# Side-chain swaps at the interface of a nanobody and a TIGR02444 family protein

The target, a TIGR02444 family protein: MSQHARLPLTLDQLWQFSLQYYSAREIKEACLHLQNHFHGNVNLLLMLKWLDEAKLTFAPQDWSKITQSLGNIESLLRDYRELRRKLKVHVSDSLYKETLHFELQLEKQQQTALVNCINSLTLTDCEHPHLVEQYCLQLGAERLVRIFIQPVSSQSHNL

The starting nanobody: QVQLQESGGGLVQAGGSLRLSCAASGYTYRPFEMGWYRQAPGKEREFVAAININGYTSYADSVKGRFTISRDNAKNTVYLQMNSLKPEDTAVYYCAADLIFHSDEVYWGQGTQVTVSS

Structure prediction before any mutation:
Amino acid sequence: MSQHARLPLTLDQLWQFSLQYYSAREIKEACLHLQNHFHGNVNLLLMLKWLDEAKLTFAPQDWSKITQSLGNIESLLRDYRELRRKLKVHVSDSLYKETLHFELQLEKQQQTALVNCINSLTLTDCEHPHLVEQYCLQLGAERLVRIFIQPVSSQSHNL
Amino acid sequence: QVQLQESGGGLVQAGGSLRLSCAASGYTYRPFEMGWYRQAPGKEREFVAAININGYTSYADSVKGRFTISRDNAKNTVYLQMNSLKPEDTAVYYCAADLIFHSDEVYWGQGTQVTVSS
């Protein structure tokens, strides 16, 4: 069986998939629940869902590479969010909105780190990947698995 | 300091139409997502429709095919065209804006009343 060399995942591909998948109300709510109650990384979940939909997987030992590649940026974003929430009652509305814009720049850097990390891995074809399920289980978020494992084409949302 | 200003609510007979508008002002950056929620007396606030920065839309099942959300990026305004209105659509409609991706911070308008008489 011949395999073609895979083209790299691009930031734009991840961003466009993220915007489409996250636009579904149930998905947005589940992602926020994962982030706020299970300390999940929404950008990582979106990347994993993209891989599941593309029928791609990576070796189990590569999970640590993903978490290591995000560790510093994830900690910085978490700490920044806490500072932003504390600042809300102490700064003007205009300045508070600037803190939100800076947070967006950190989010973009996180997506870039994910793309670079995934492109450094060996991805293999898999008819039924379960990367999103594995991630949810690692976080203790078993009750969210049902929402995220549904194929994108079966989701209830419009354009 | 008004940041989201709704308009277009009112009284209409069943089968009629209304168009809601929500203008975002005092915000330098384009919101990541804007949309509409509604709350009928004695009920929880529920999602109606949203449109994100790239134009992807989402609708509650109860309004699909009857309501259309759209936006004018030059004016930072979103519109909700509501057709084939039913008495069950009677509620206060709230504009909402998410300023950044997957934030827990949502800005709300003051709401506009929509009343659909049978």

The site was largely helical. One stretch of the target offered hydrophobic W15, L19 and Y22 beside basic R25 and K28, and another offered K97, L100, H101 and E107. Residues are numbered sequentially along each chain, not by an antibody scheme.

Every structure and binding outcome here came from computation, with nothing measured. Each candidate was made from, and compared with, the best design so far, called the parent.

## The CDR2 edge and the CDR3 loop

The first candidate was S58Q+I100F. Binder S58 had hydrogen-bonded to the backbone of target S23, while I100 lay against target L100, E103 and L104. The predicted effect was negative. No reliable binding pose emerged; either larger side chain may have crowded the interface.

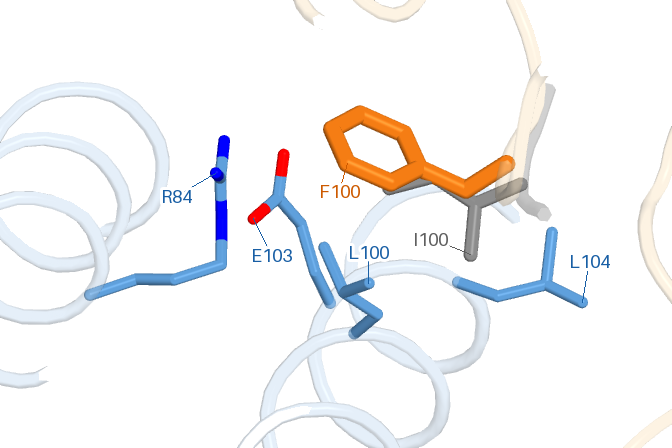
I100F near target L100, E103 and L104, with the old side chain gray, the new one orange and target residues blue. Each close-up shows one of several predicted models, with close polar atoms joined by dashes; some don't hold up in repeat predictions, and the text doesn't count them.

Y29F+I100T changed the same isoleucine along with a CDR1 tyrosine that rested on target H101. The pair was predicted to be advantageous and became the parent. F29 reached target K97, L100 and H101, whereas T100 only grazed target R84, L100 and E103. Broader ring contact may have helped, as may a smaller, polar residue beside charged neighbours.

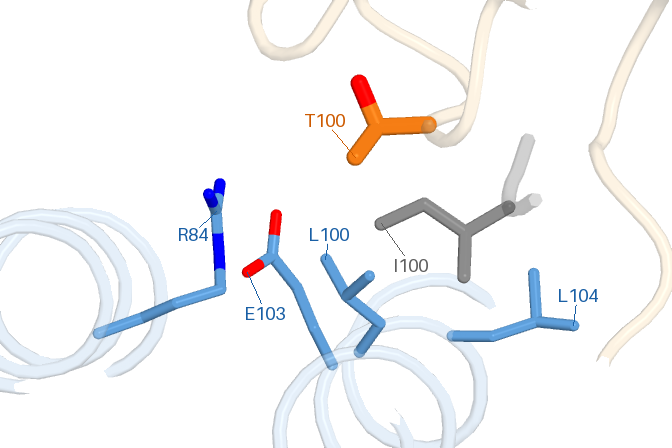
I100T beside target R84, L100, E103 and L104.

S58R+Y107H replaced two hydrogen-bonding residues, the serine linked to target S23 and a tyrosine linked to target K88. It was predicted to be severely damaging, and the nanobody could not be placed with confidence. Arginine may have been too bulky and too positive near target R25 and K28, though the histidine could also have contributed.

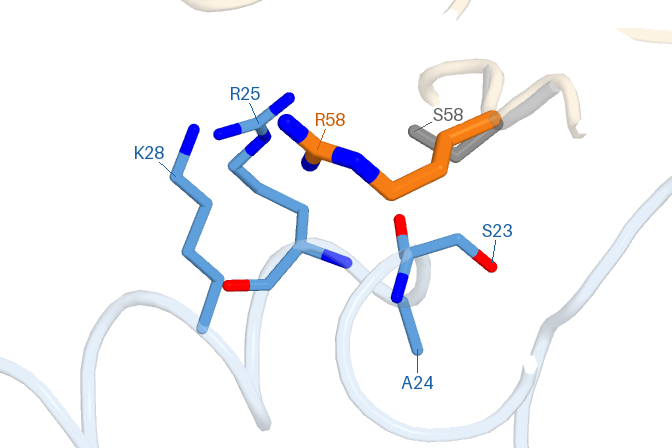
S58R laid onto the earlier design's pose, near target S23, R25 and K28.

Before Y27E+H102Y, binder Y27 leaned on target K97, and binder H102 hydrogen-bonded to target Q35, R81 and E107. This candidate had a negative predicted effect. E27 found no stable partner, while Y102 lay against target V42 and E107 and bonded to target N43 and Q111. Losing either the ring against the lysine or the original polar network could explain the decline.

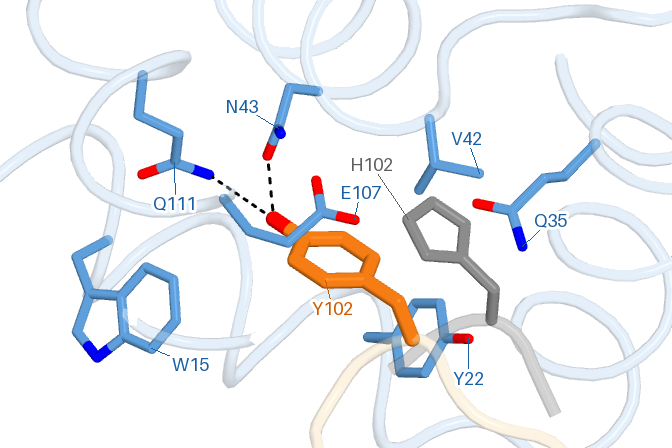
H102Y among target Q35, V42, N43, E107 and Q111.

## The aromatic contacts and their neighbours

F32L altered a CDR1 ring that sat against target L19 and Y22. The swap was predicted to be tolerated, with no gain, so the parent stayed. Leucine kept only the target L19 contact, suggesting that a smaller hydrophobic group sufficed. The bond from binder S58 to target S23 also disappeared, amid other contact changes.

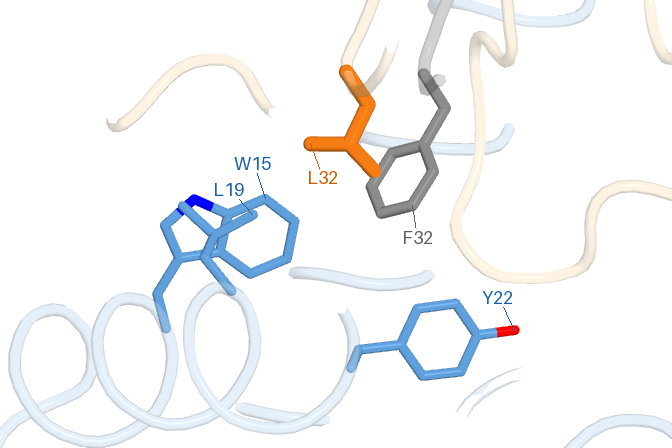
F32L beside target W15, L19 and Y22.

Next came Y56F+F101L. Binder Y56 had touched target L19, Q20 and L159, while F101 nestled among target W15, Y22, V42, L46 and E107. The predicted effect was positive, and both swaps entered the parent. F56 stayed on target L19 and Q20, and L101 retained target V42 and Y22, including its backbone hydrogen bond to the latter. Leucine may have fitted more easily, or phenylalanine may have avoided the cost of burying a hydroxyl, but the contacts alone did not explain the gain.

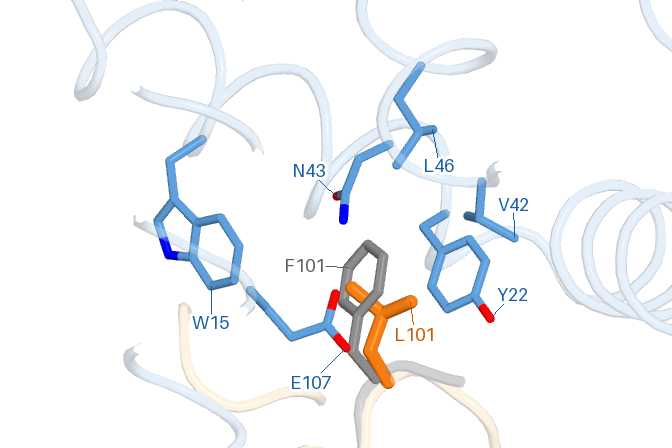
F101L among target W15, Y22, V42 and L46.

T57V exchanged a hydroxyl for a methyl group on a CDR2 residue that only brushed target S23. Its predicted effect was neutral, and it was not kept. Valine made the same marginal contact, so this side chain probably contributed little.

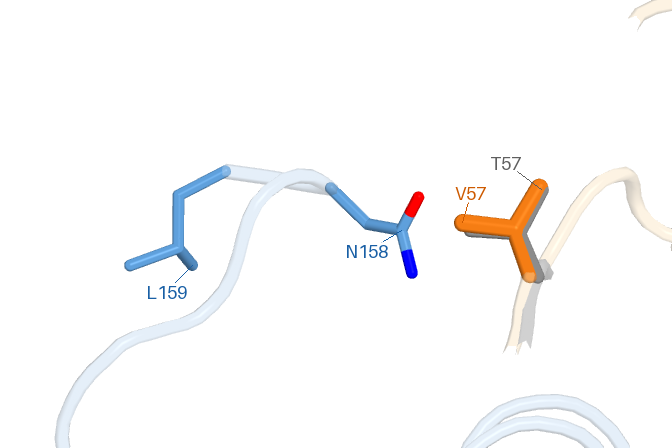
T57V with target N158 and L159.

Y107F removed the hydroxyl from a CDR3 ring that, in this parent, scarcely reached target K88 and Y96. It was predicted to be tolerated but brought no advantage, leaving the parent unchanged. F107 settled against target Y96, K97 and L100, while binder F29 lost target L100, so gains and losses may have cancelled.

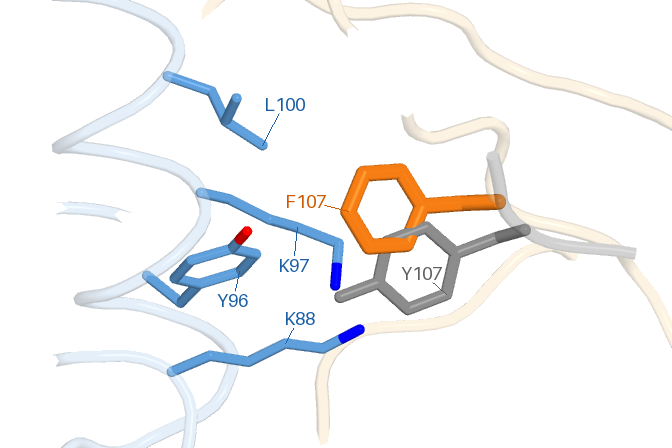
Y107F near target K88, Y96, K97 and L100.

F32R put a charged side chain in place of the ring on target L19 and Y22. The predicted effect was strongly negative, with no dependable pose. Since leucine had been accepted here, the likely cause was forcing a long, charged group onto a hydrophobic patch.

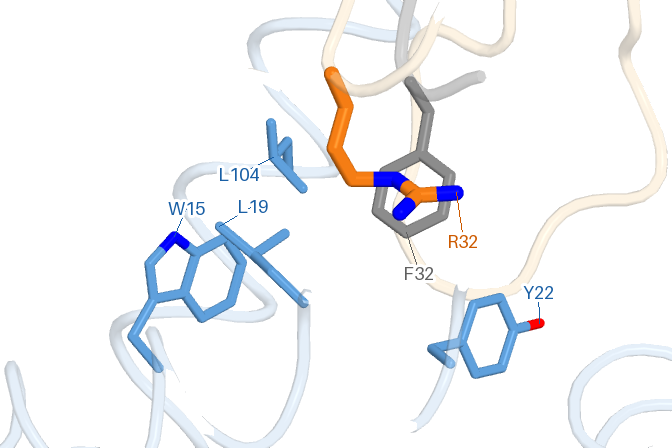
F32R with target W15, L19, Y22 and L104.

S58T+L101F added a methyl group to the serine bonded to target S23 and restored the ring where leucine touched target Y22 and V42. The combination was predicted to be highly damaging. T58 pressed against target S23 and R25 without the hydrogen bond, and F101 contacted target W15, Y22 and L46. Extra bulk at either position may have been responsible. The missing bond alone seemed insufficient, as the F32L candidate had lost it without a net cost.

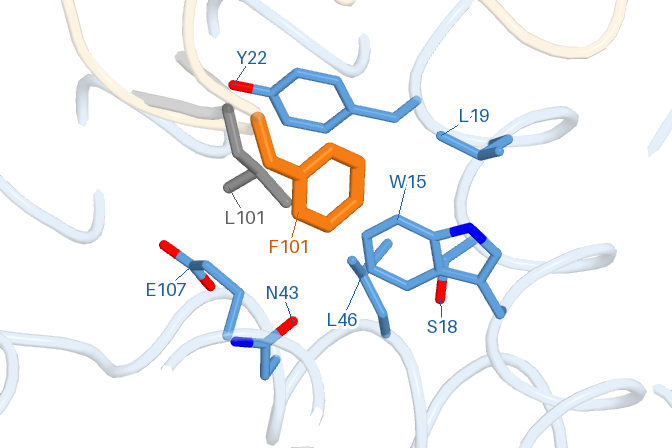
L101F among target W15, Y22 and L46.

G26P+F29I changed two CDR1 residues: a glycine whose backbone bonded to target K97, and the ring spanning target K97, L100 and H101. The prediction was negative. P26 merely skimmed target D93, I29 held only target K97, and binder Y27 lost its contact with that lysine. Proline's rigidity or isoleucine's shorter reach may have loosened the loop, despite new contacts in CDR3.

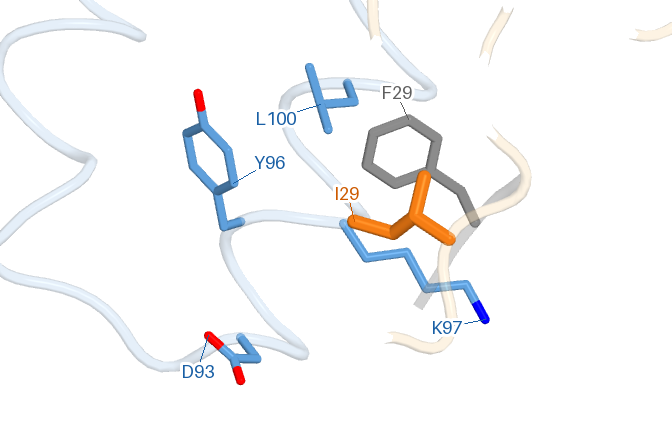
F29I near target D93, K97 and L100, with the old binder laid onto the new pose.

## Around the hydrogen bonds and salt bridges

N52K+N54L replaced two CDR2 asparagines. N52 had bonded to the backbone of target L19, while N54 touched that leucine and bonded to target Q16. A large negative effect was predicted, and no convincing pose was found. Longer side chains may not have fitted where short polar ones had approached the helix.

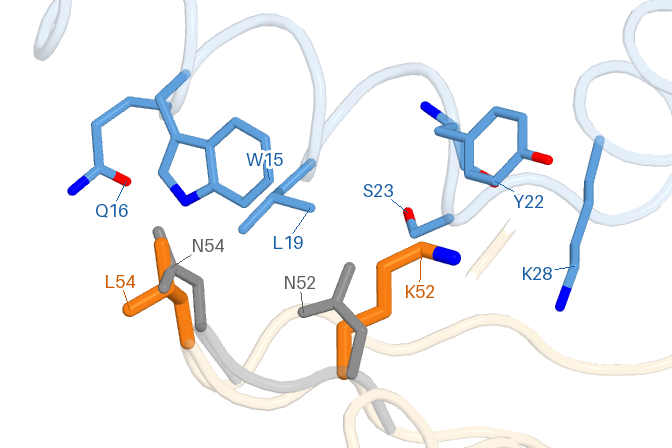
N52K+N54L laid onto the earlier design's pose, near target Q16, L19 and Y22.

In E33D+L101Q, the original glutamate formed salt bridges with target R25 and K28, and the leucine touched target Y22 and V42. These swaps were predicted to be very damaging. The shorter D33 reached only target K28, and Q101 kept target Y22 but lost V42. The missing salt bridge, a polar amide in hydrophobic surroundings, or both could account for this.

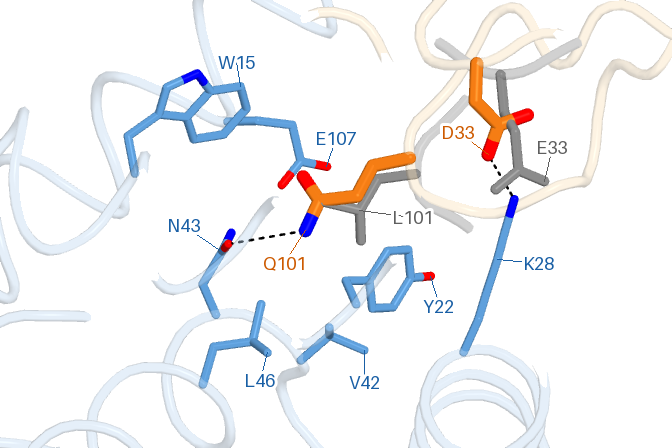
E33D+L101Q with target Y22, K28 and V42.

F56D+T57N exchanged the ring lying on target L19 and Q20, along with its neighbour at the fringe of target S23. The predicted effect was sharply negative, and the pose became uncertain. Putting a carboxylate against leucine was a plausible cause, although the asparagine was never tested alone.

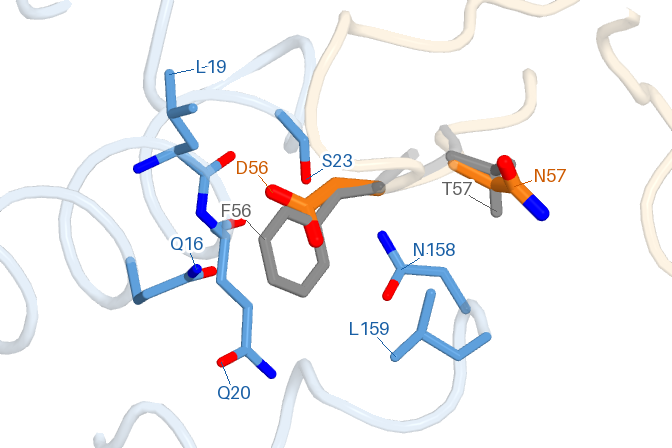
F56D+T57N laid onto the earlier design's pose, near target L19, Q20 and S23.

H102T shortened the CDR3 residue that hydrogen-bonded to target Q35, R81 and E107. Predicted to be advantageous, it was carried forward. Threonine kept those partners, added backbone bonds to target Q35 and E107, and touched target V42. The backbone of binder L101 also bonded to target E107. A compact polar side chain probably let the loop sit closer, a reading consistent with the earlier candidate carrying a bulky tyrosine here.

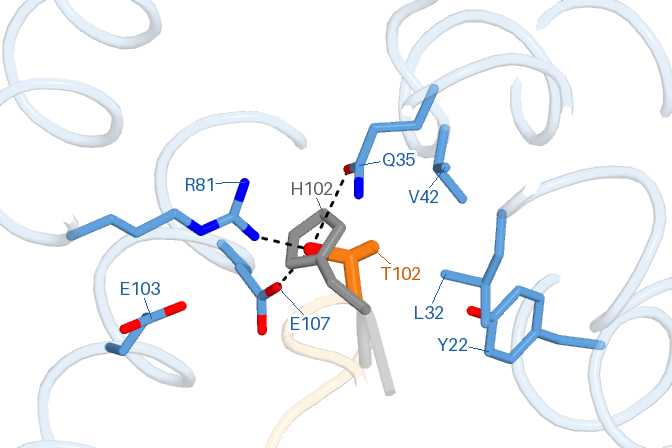
H102T among target Q35, V42, R81 and E107.

## The interface as a whole

The best design combined Y29F+Y56F+I100T+F101L+H102T. Its predicted improvement over the start was large, and its interface was modelled with confidence.

Its sequence: QVQLQESGGGLVQAGGSLRLSCAASGYTFRPFEMGWYRQAPGKEREFVAAININGFTSYADSVKGRFTISRDNAKNTVYLQMNSLKPEDTAVYYCAADLTLTSDEVYWGQGTQVTVSS

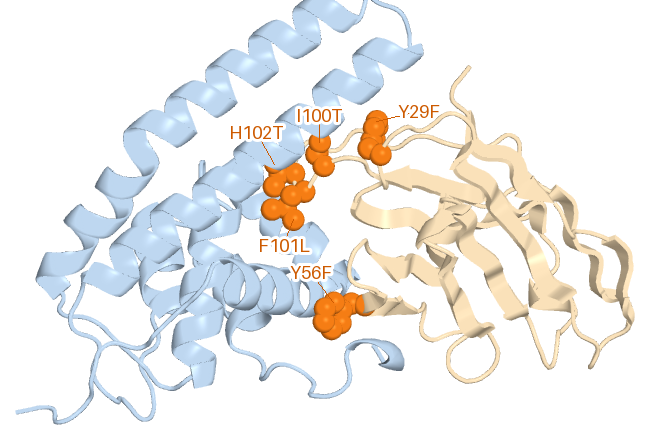
The final complex, with the target pale blue, the binder pale orange and side chains that differ from the start as orange spheres.

The predictions favored hydrophobic cover for target L19 and Y22, supplied by phenylalanine or leucine at binder position 32, phenylalanine at 56 and leucine at 101. They also favored aromatic rings at binder positions 27 and 29 against target K97. Around these contacts, the preferred design used E33 to bridge target R25 and K28, short polar residues at 52, 54 and 58, and threonine at 100 and 102. Of the retained swaps, only H102T, facing target Q35, R81 and E107, showed a predicted benefit on its own. Binder positions 57 and 107 accepted conservative changes.

The clearest thing to avoid was arginine at binder position 32. With less certainty, because the swaps came in pairs, the predictions also disfavored larger residues at 52, 54 and 58, bulky rings at 100 to 102, acidic residues at 27 or 56, proline at 26, isoleucine at 29, a shorter acid at 33 and a polar side chain at 101.